The target is a bacterial rhodanese domain-containing protein: MPKRISPEEANDLLQQGYTYVDVRSEAEFEACHPAGAVNIPFMHRSAAGMTPNPLFIEAFETAFPPESKIVLGCAGGNRSLKAAQLLEATGREDLVECRTGFGGARDAAGQVIEKGWQDSGLPCEVGQPPQRSWEAVRSKLPSR

The starting design is a 70-residue helical minibinder: MEELYELFKELVKFLRKKGLINSKEIFYLFFYFFNIPDEDFLKKYGIDYNYFEKKMVKVYKDLIKKLKKQ

Folding the sequences together gives this model.
Amino acid sequence: MPKRISPEEANDLLQQGYTYVDVRSEAEFEACHPAGAVNIPFMHRSAAGMTPNPLFIEAFETAFPPESKIVLGCAGGNRSLKAAQLLEATGREDLVECRTGFGGARDAAGQVIEKGWQDSGLPCEVGQPPQRSWEAVRSKLPSR
Amino acid sequence: MEELYELFKELVKFLRKKGLINSKEIFYLFFYFFNIPDEDFLKKYGIDYNYFEKKMVKVYKDLIKKLKKQ
């Protein structure tokens, strides 16, 4: 199980050379994301909902050698927890997860019960950075 | 679920070491194993479970073929 930390703790790690990997869809990342984050979607957004991204493991392994310092995050912690568990199953150790993601942890009624990155007043970016977007990551993969 | 997860990790490590499973296949096996008991996750994201069950069946068929070639 990954170590689950607050957005403030995640930001402190980023100051120590960790990379925030945002596992949300491209559309969510484009709208707003933690400053400096790299986008590797666990799922893609579609008209009917979300479609899992079967390139996730290969993309992550291509972008980040096994000893990379990584903080995983999604919208509220559900996708990043699943993503971290999957990456641990492929042999990664010492994964760190931002437990409330970008938008905050929510209860069954949709109410925020713990603040995410955005509501914690931490640095954000918008758009698709040319070196940190999903397109940039995907372009380096041998498989299509 | 914790014991099943540890067994899944052991299985994946073994199959990867033997060259019998690739990253896409691991993704589909994981998604099937760990999203069945998490119905809230499936509902929240609109995931078609029957589609992933079909992918799982294909992964098993491909593995059986590879093992028979050993």

The site centres on a nonpolar patch formed by target F42, M43, P52, P54, I57 and L86, which the binder's second helix covers. The first helix lies along target Q85, E88 and A89. The third helix and the loop before it meet target M50, N78, R79 and K82. All structures and effects on binding described here come from computational prediction, and none is measured.

## Step 1: F41W

F41W is expected to reduce affinity. In the binder's third helix, F41 sits among target M43, N78, R79 and K82. With tryptophan the model finds no reliable binding arrangement, which suggests that the larger ring does not fit.

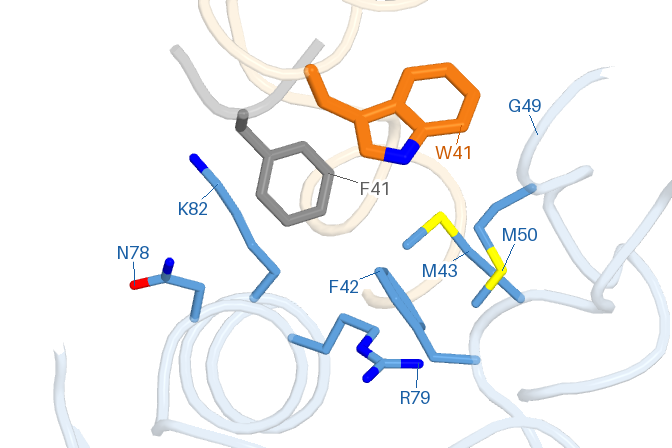
F41W, laid onto the earlier pose, near target M43, N78, R79 and K82, with the old side chain gray, the new one orange and target residues blue. Throughout, dashed lines are the polar contacts of just the one model drawn; a bond that most other predictions lack is treated as absent in the text.

## Step 2: F27V and P37D

With F27V and P37D, predicted binding is improved. F27, in the second helix, reaches target F42, P52, N53, P54, F56 and L86, whereas valine touches just P54 and I57. Loop position 37 has no lasting contact before or after. The smaller footprint does not explain the gain, and neither substitution can be credited alone. Both enter the baseline.

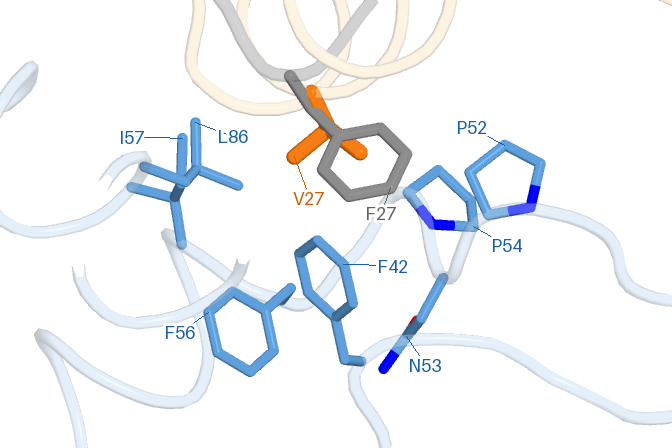
F27V with target F42, P52, P54, I57 and L86.

## Step 3: F34V

F34V is expected to enhance affinity and is carried forward. F34, at the end of the second helix, only grazes target K82, while valine rests against it. Binder D38 also closes on K82, and F41 gains target F42 and N78, though F52 leaves target P52. The compact side chain may let this region settle closer.

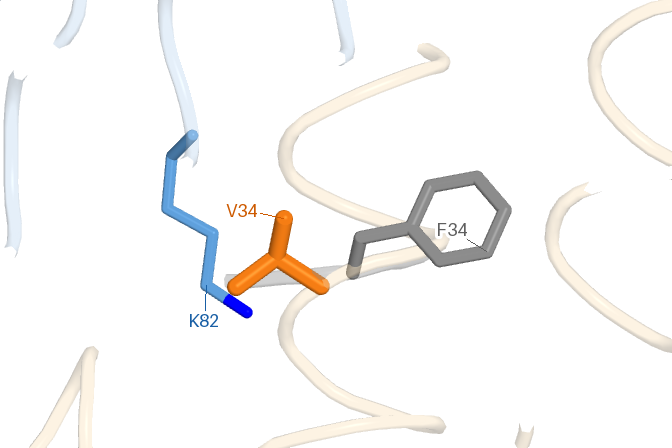
F34V beside target K82.

## Step 4: Y5K, D38W and K44S

Y5K, D38W and K44S make a much poorer predicted binder. Y5 hydrogen-bonds to target E88 and the Q85 backbone, whereas lysine merely brushes Q85. Tryptophan loses the salt bridge from D38 to target K82, and serine drops K44's faint contact with target N78. Binder F41 also leaves target F42 and M43, so several losses may contribute.

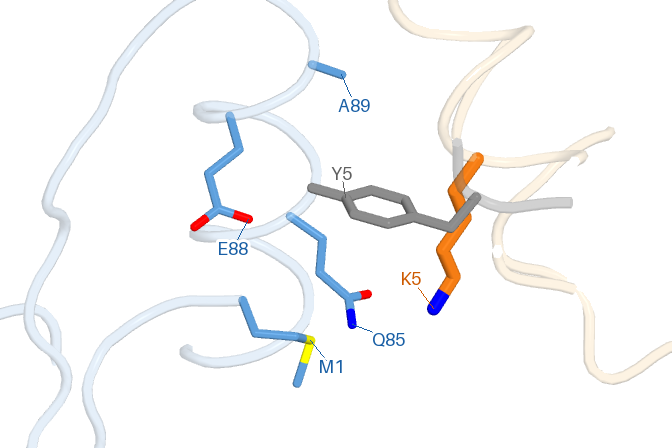
Y5K near target Q85, E88 and A89.

## Step 5: S23N and F31Q

With S23N and F31Q, the design is far less likely to bind, by the model. Position 23, early in the second helix, still touches target I57. F31 covers target F42, M43 and P52; glutamine gives up M43 but hydrogen-bonds to the F42 backbone. Any benefit from that bond does not carry this pair.

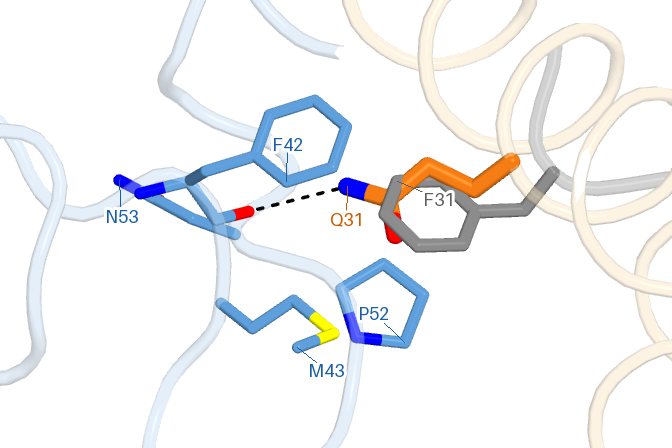
F31Q with target F42, M43 and P52.

## Step 6: S23N, F41V and Y45E

The combination of S23N, F41V and Y45E underperforms badly in silico. N23 keeps target I57, but valine loses all of F41's contacts. Y45 lies against target M43, M50, N78 and R79, while glutamate only skims M50 and R79. Removing both rings probably loosens the third helix, and binder D38 loses its salt bridge too.

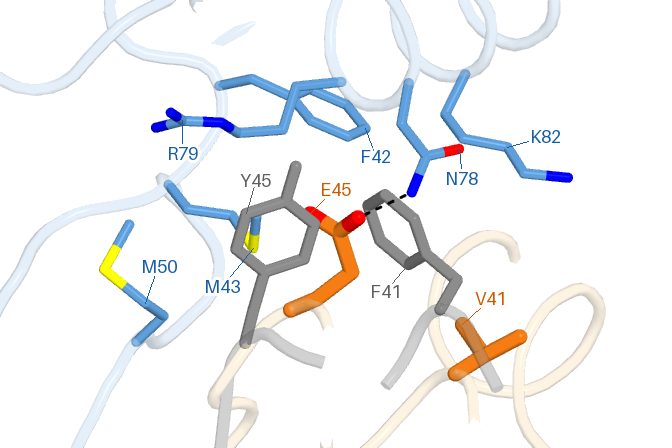
Y45E and F41V near target M43, M50, R79 and K82.

## Step 7: K9A, I26T and V27R

Predicted binding is sharply reduced by K9A, I26T and V27R. In the baseline, K9 touches target A89, I26 touches I57, and V27 touches P54 and I57. The variant has no dependable modelled pose. Placing polar and charged groups on the nonpolar patch is a plausible cause.

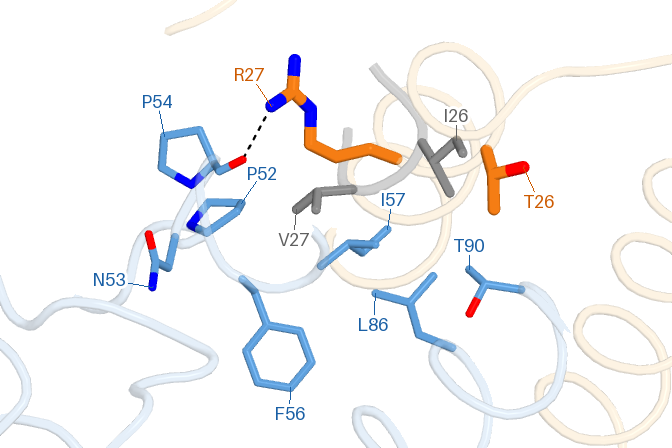
V27R and I26T near target P54, F56, I57 and L86.

## Step 8: F31M, F41I and Y51D

F31M, F41I and Y51D are expected to reduce affinity greatly. Methionine preserves F31's contacts with target F42, M43 and P52. Isoleucine keeps none of F41's, and aspartate loses the contact between Y51, in the fourth helix, and target T51. Binder D38 again lets go of target K82. The contacts point more to positions 41 and 51 than to 31.

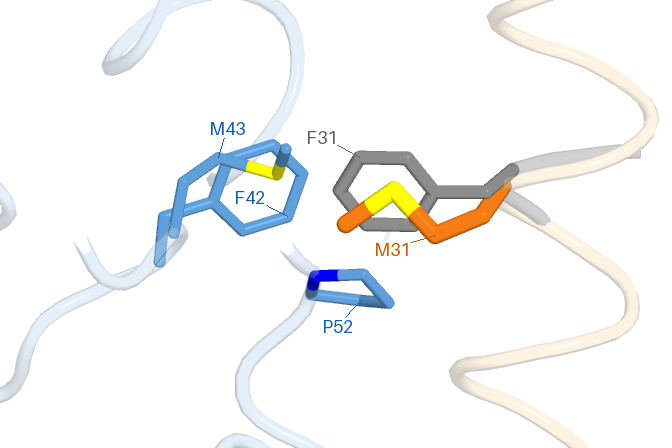
F31M against target F42, M43 and P52.

## Step 9: V12F, V27T and F30E

V12F, V27T and F30E give a far poorer predicted binder. Position 12 remains at the fringe of target A89, and threonine at 27 trades target P54 and I57 for P52. F30 spans target F42, K82, Q85 and L86, but glutamate retains only L86. A charge beside that leucine is probably costly.

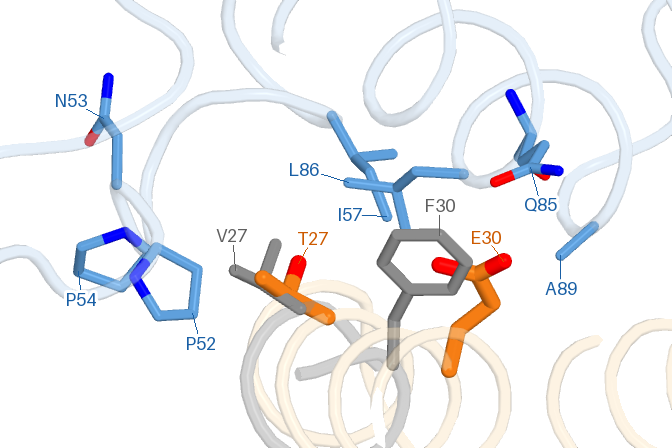
V27T and F30E near target P52, P54, I57, Q85 and L86.

## Step 10: K24W, D38E and F41L

With K24W, D38E and F41L, predicted binding is reduced. Tryptophan keeps target P54 but loses K24's hydrogen bond to the target R144 backbone. Neither E38 nor L41 holds a steady contact, so the salt bridge to target K82 disappears. Preserving charge and hydrophobicity seems insufficient when the shapes change.

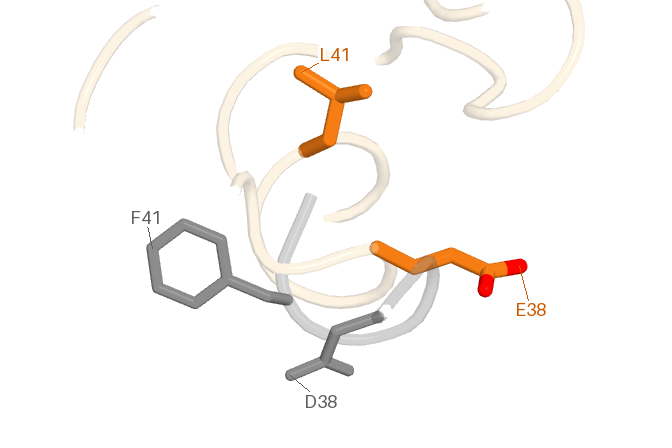
F41L and D38E, with the old binder laid onto the new pose and no target residue close enough to draw.

## Step 11: S23N

S23N alone is less likely to bind, by the model. Both side chains touch target I57, and binder R16 gains a hydrogen bond to the target T90 backbone, so the contacts do not explain the decline. It is smaller than in step 5, suggesting that F31Q adds to the loss there.

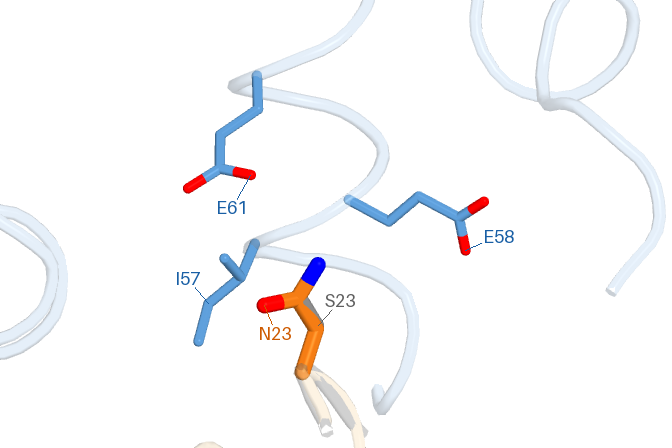
S23N near target I57, E58 and E61.

## Step 12: K24E, V27F and F31M

Together, K24E, V27F and F31M underperform in silico. E24 keeps target P54 but loses the backbone bond to target R144. The restored F27 spreads over target F42, P52, N53, P54 and L86, while M31 loses M43 and hardly reaches F42 and P52. The large ring may crowd out its neighbour.

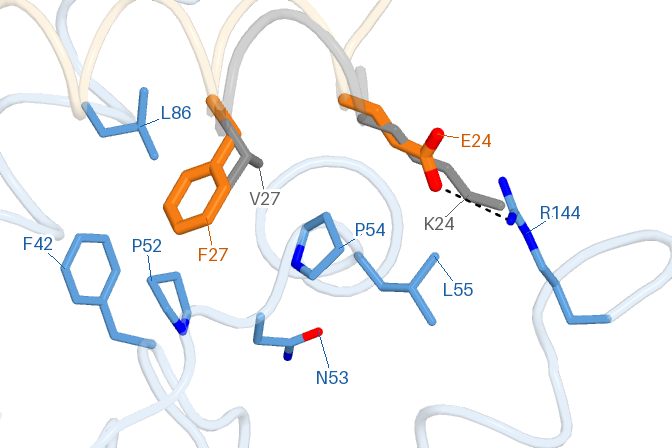
V27F and K24E with target F42, P52, P54, L86 and R144.

## Step 13: Y5L, K24E and F31Q

Y5L, K24E and F31Q make a better predicted binder and become the baseline. Leucine keeps target Q85 without tyrosine's hydrogen bonds, and binder K9 gains a salt bridge to target E88. E24 now forms a salt bridge with target R144, Q31 bonds to the target F42 backbone, and binder N35 bonds to target K82. These polar pairings may explain the gain. K24E and F31Q each also appear in poorer variants, so their value may depend on context.

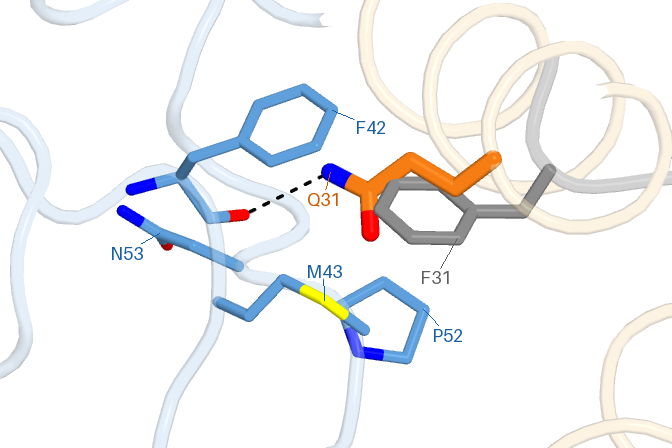
F31Q beside target F42, M43, P52 and N53.

## Step 14: V27I and Y45F

V27I with Y45F is expected to reduce affinity substantially. Isoleucine adds target F56 to P54 and I57. Phenylalanine stays against target M50 and R79 but lacks the hydroxyl to hydrogen-bond with R79. Binder Q31 also loses its backbone bond to target F42. Either extra bulk or the missing hydroxyl could be responsible.

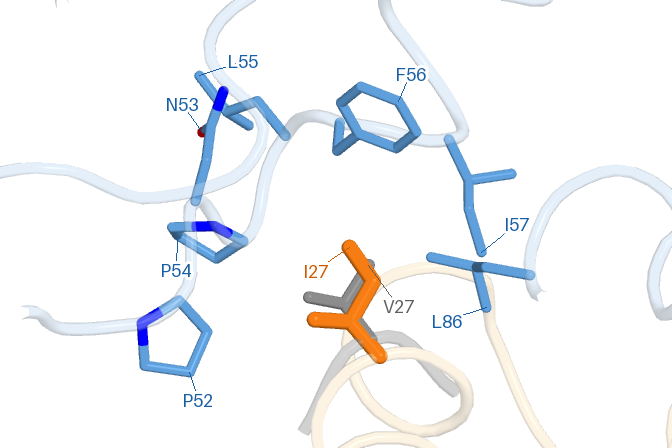
V27I near target P54, F56 and I57.

## Step 15: F52Y and E53V

Predicted binding is greatly reduced by F52Y and E53V, both in the fourth helix. F52 rests on target M43 and P52, and tyrosine loses both. Position 53 has no steady contact either way. The binder shifts, and its K9 parts from target E88. The added hydroxyl may suit this nonpolar spot poorly.

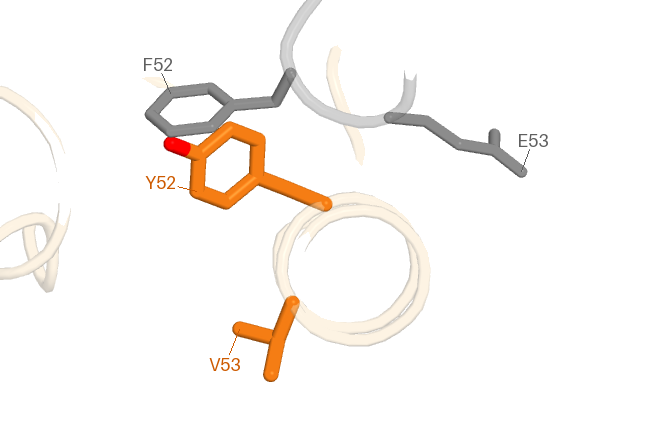
F52Y and E53V, with the old binder laid onto the new pose and no target residue near enough to show.

## Step 16: F14E, S23N and N50D

F14E, S23N and N50D leave the design much less likely to bind, by the model. Binder positions 14 and 50 have no regular target contact before or after, and N23 keeps target I57. Binder K9 and K13 lose contacts with target Q85, E88 and A89. A charge replacing F14 might disturb the binder's own fold, though S23N is already unfavorable alone.

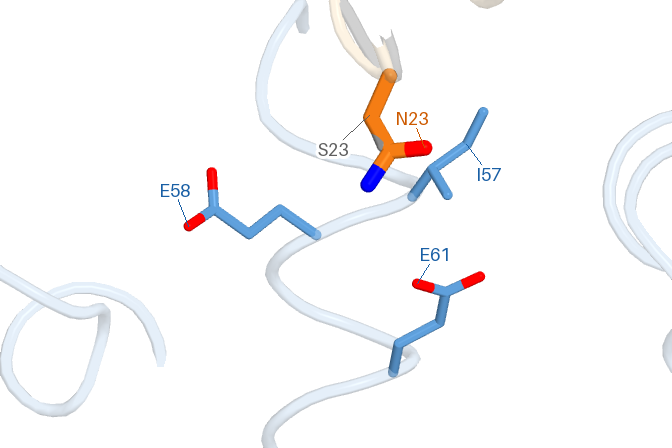
S23N beside target I57, E58 and E61.

## Step 17: D38I

D38I underperforms by a wide margin in silico. From its loop, D38 hydrogen-bonds to target N78 and forms a salt bridge with target K82. Isoleucine can do neither, and the pose shifts, with losses as far away as binder K9 and K13. The aspartate appears to anchor the binder's position.

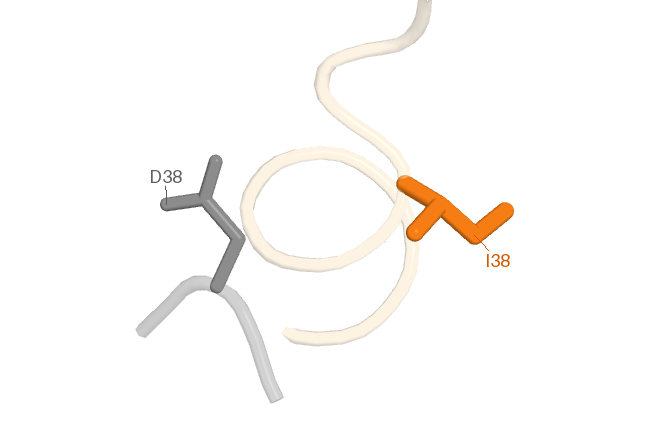
D38I, with the old binder laid onto the new pose and no target residue within drawing range.

## The final design

The best design comes from step 13 and carries Y5L, K24E, F27V, F31Q, F34V and P37D. It is a far better predicted binder than the start, with a confidently modelled interface: MEELLELFKELVKFLRKKGLINSEEIVYLFQYFVNIDDEDFLKKYGIDYNYFEKKMVKVYKDLIKKLKKQ

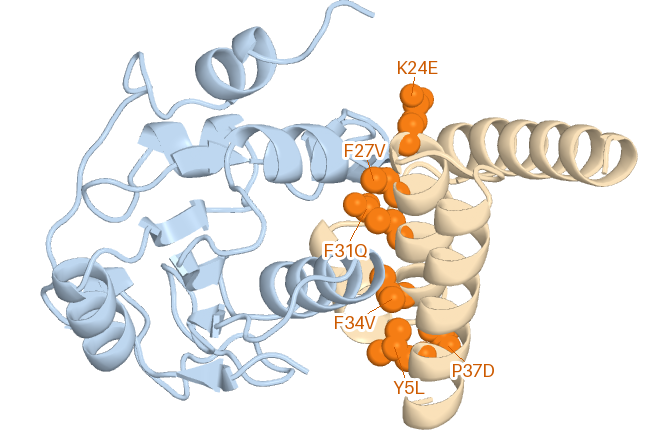
The final complex, with the target pale blue, the binder pale orange and the side chains that differ from the start as orange spheres.

## What this target wants

The clearest preferences in the predictions lie around target M43, N78, R79 and K82, where single substitutions support aspartate at binder position 38, phenylalanine at 41 and valine at 34. Tryptophan, glutamate and isoleucine at 38 all lose the K82 salt bridge. At 41, tryptophan leaves no reliable pose, and the aliphatic replacements lose contact.

Over the nonpolar patch, the predictions favor serine over asparagine at binder position 23. Combined substitutions more tentatively support I26, a compact V27, and the rings of F30, Y45, Y51 and F52, with Y45 keeping its hydroxyl for target R79. The best design also pairs binder K9 with target E88, E24 with target R144, and Q31 with the target F42 backbone, though none of these is tested in isolation.

The predictions argue against putting charges at binder positions 27 and 30, stripping the aromatic rings from the third helix, or assuming that a similar side chain will serve at 38 or 41.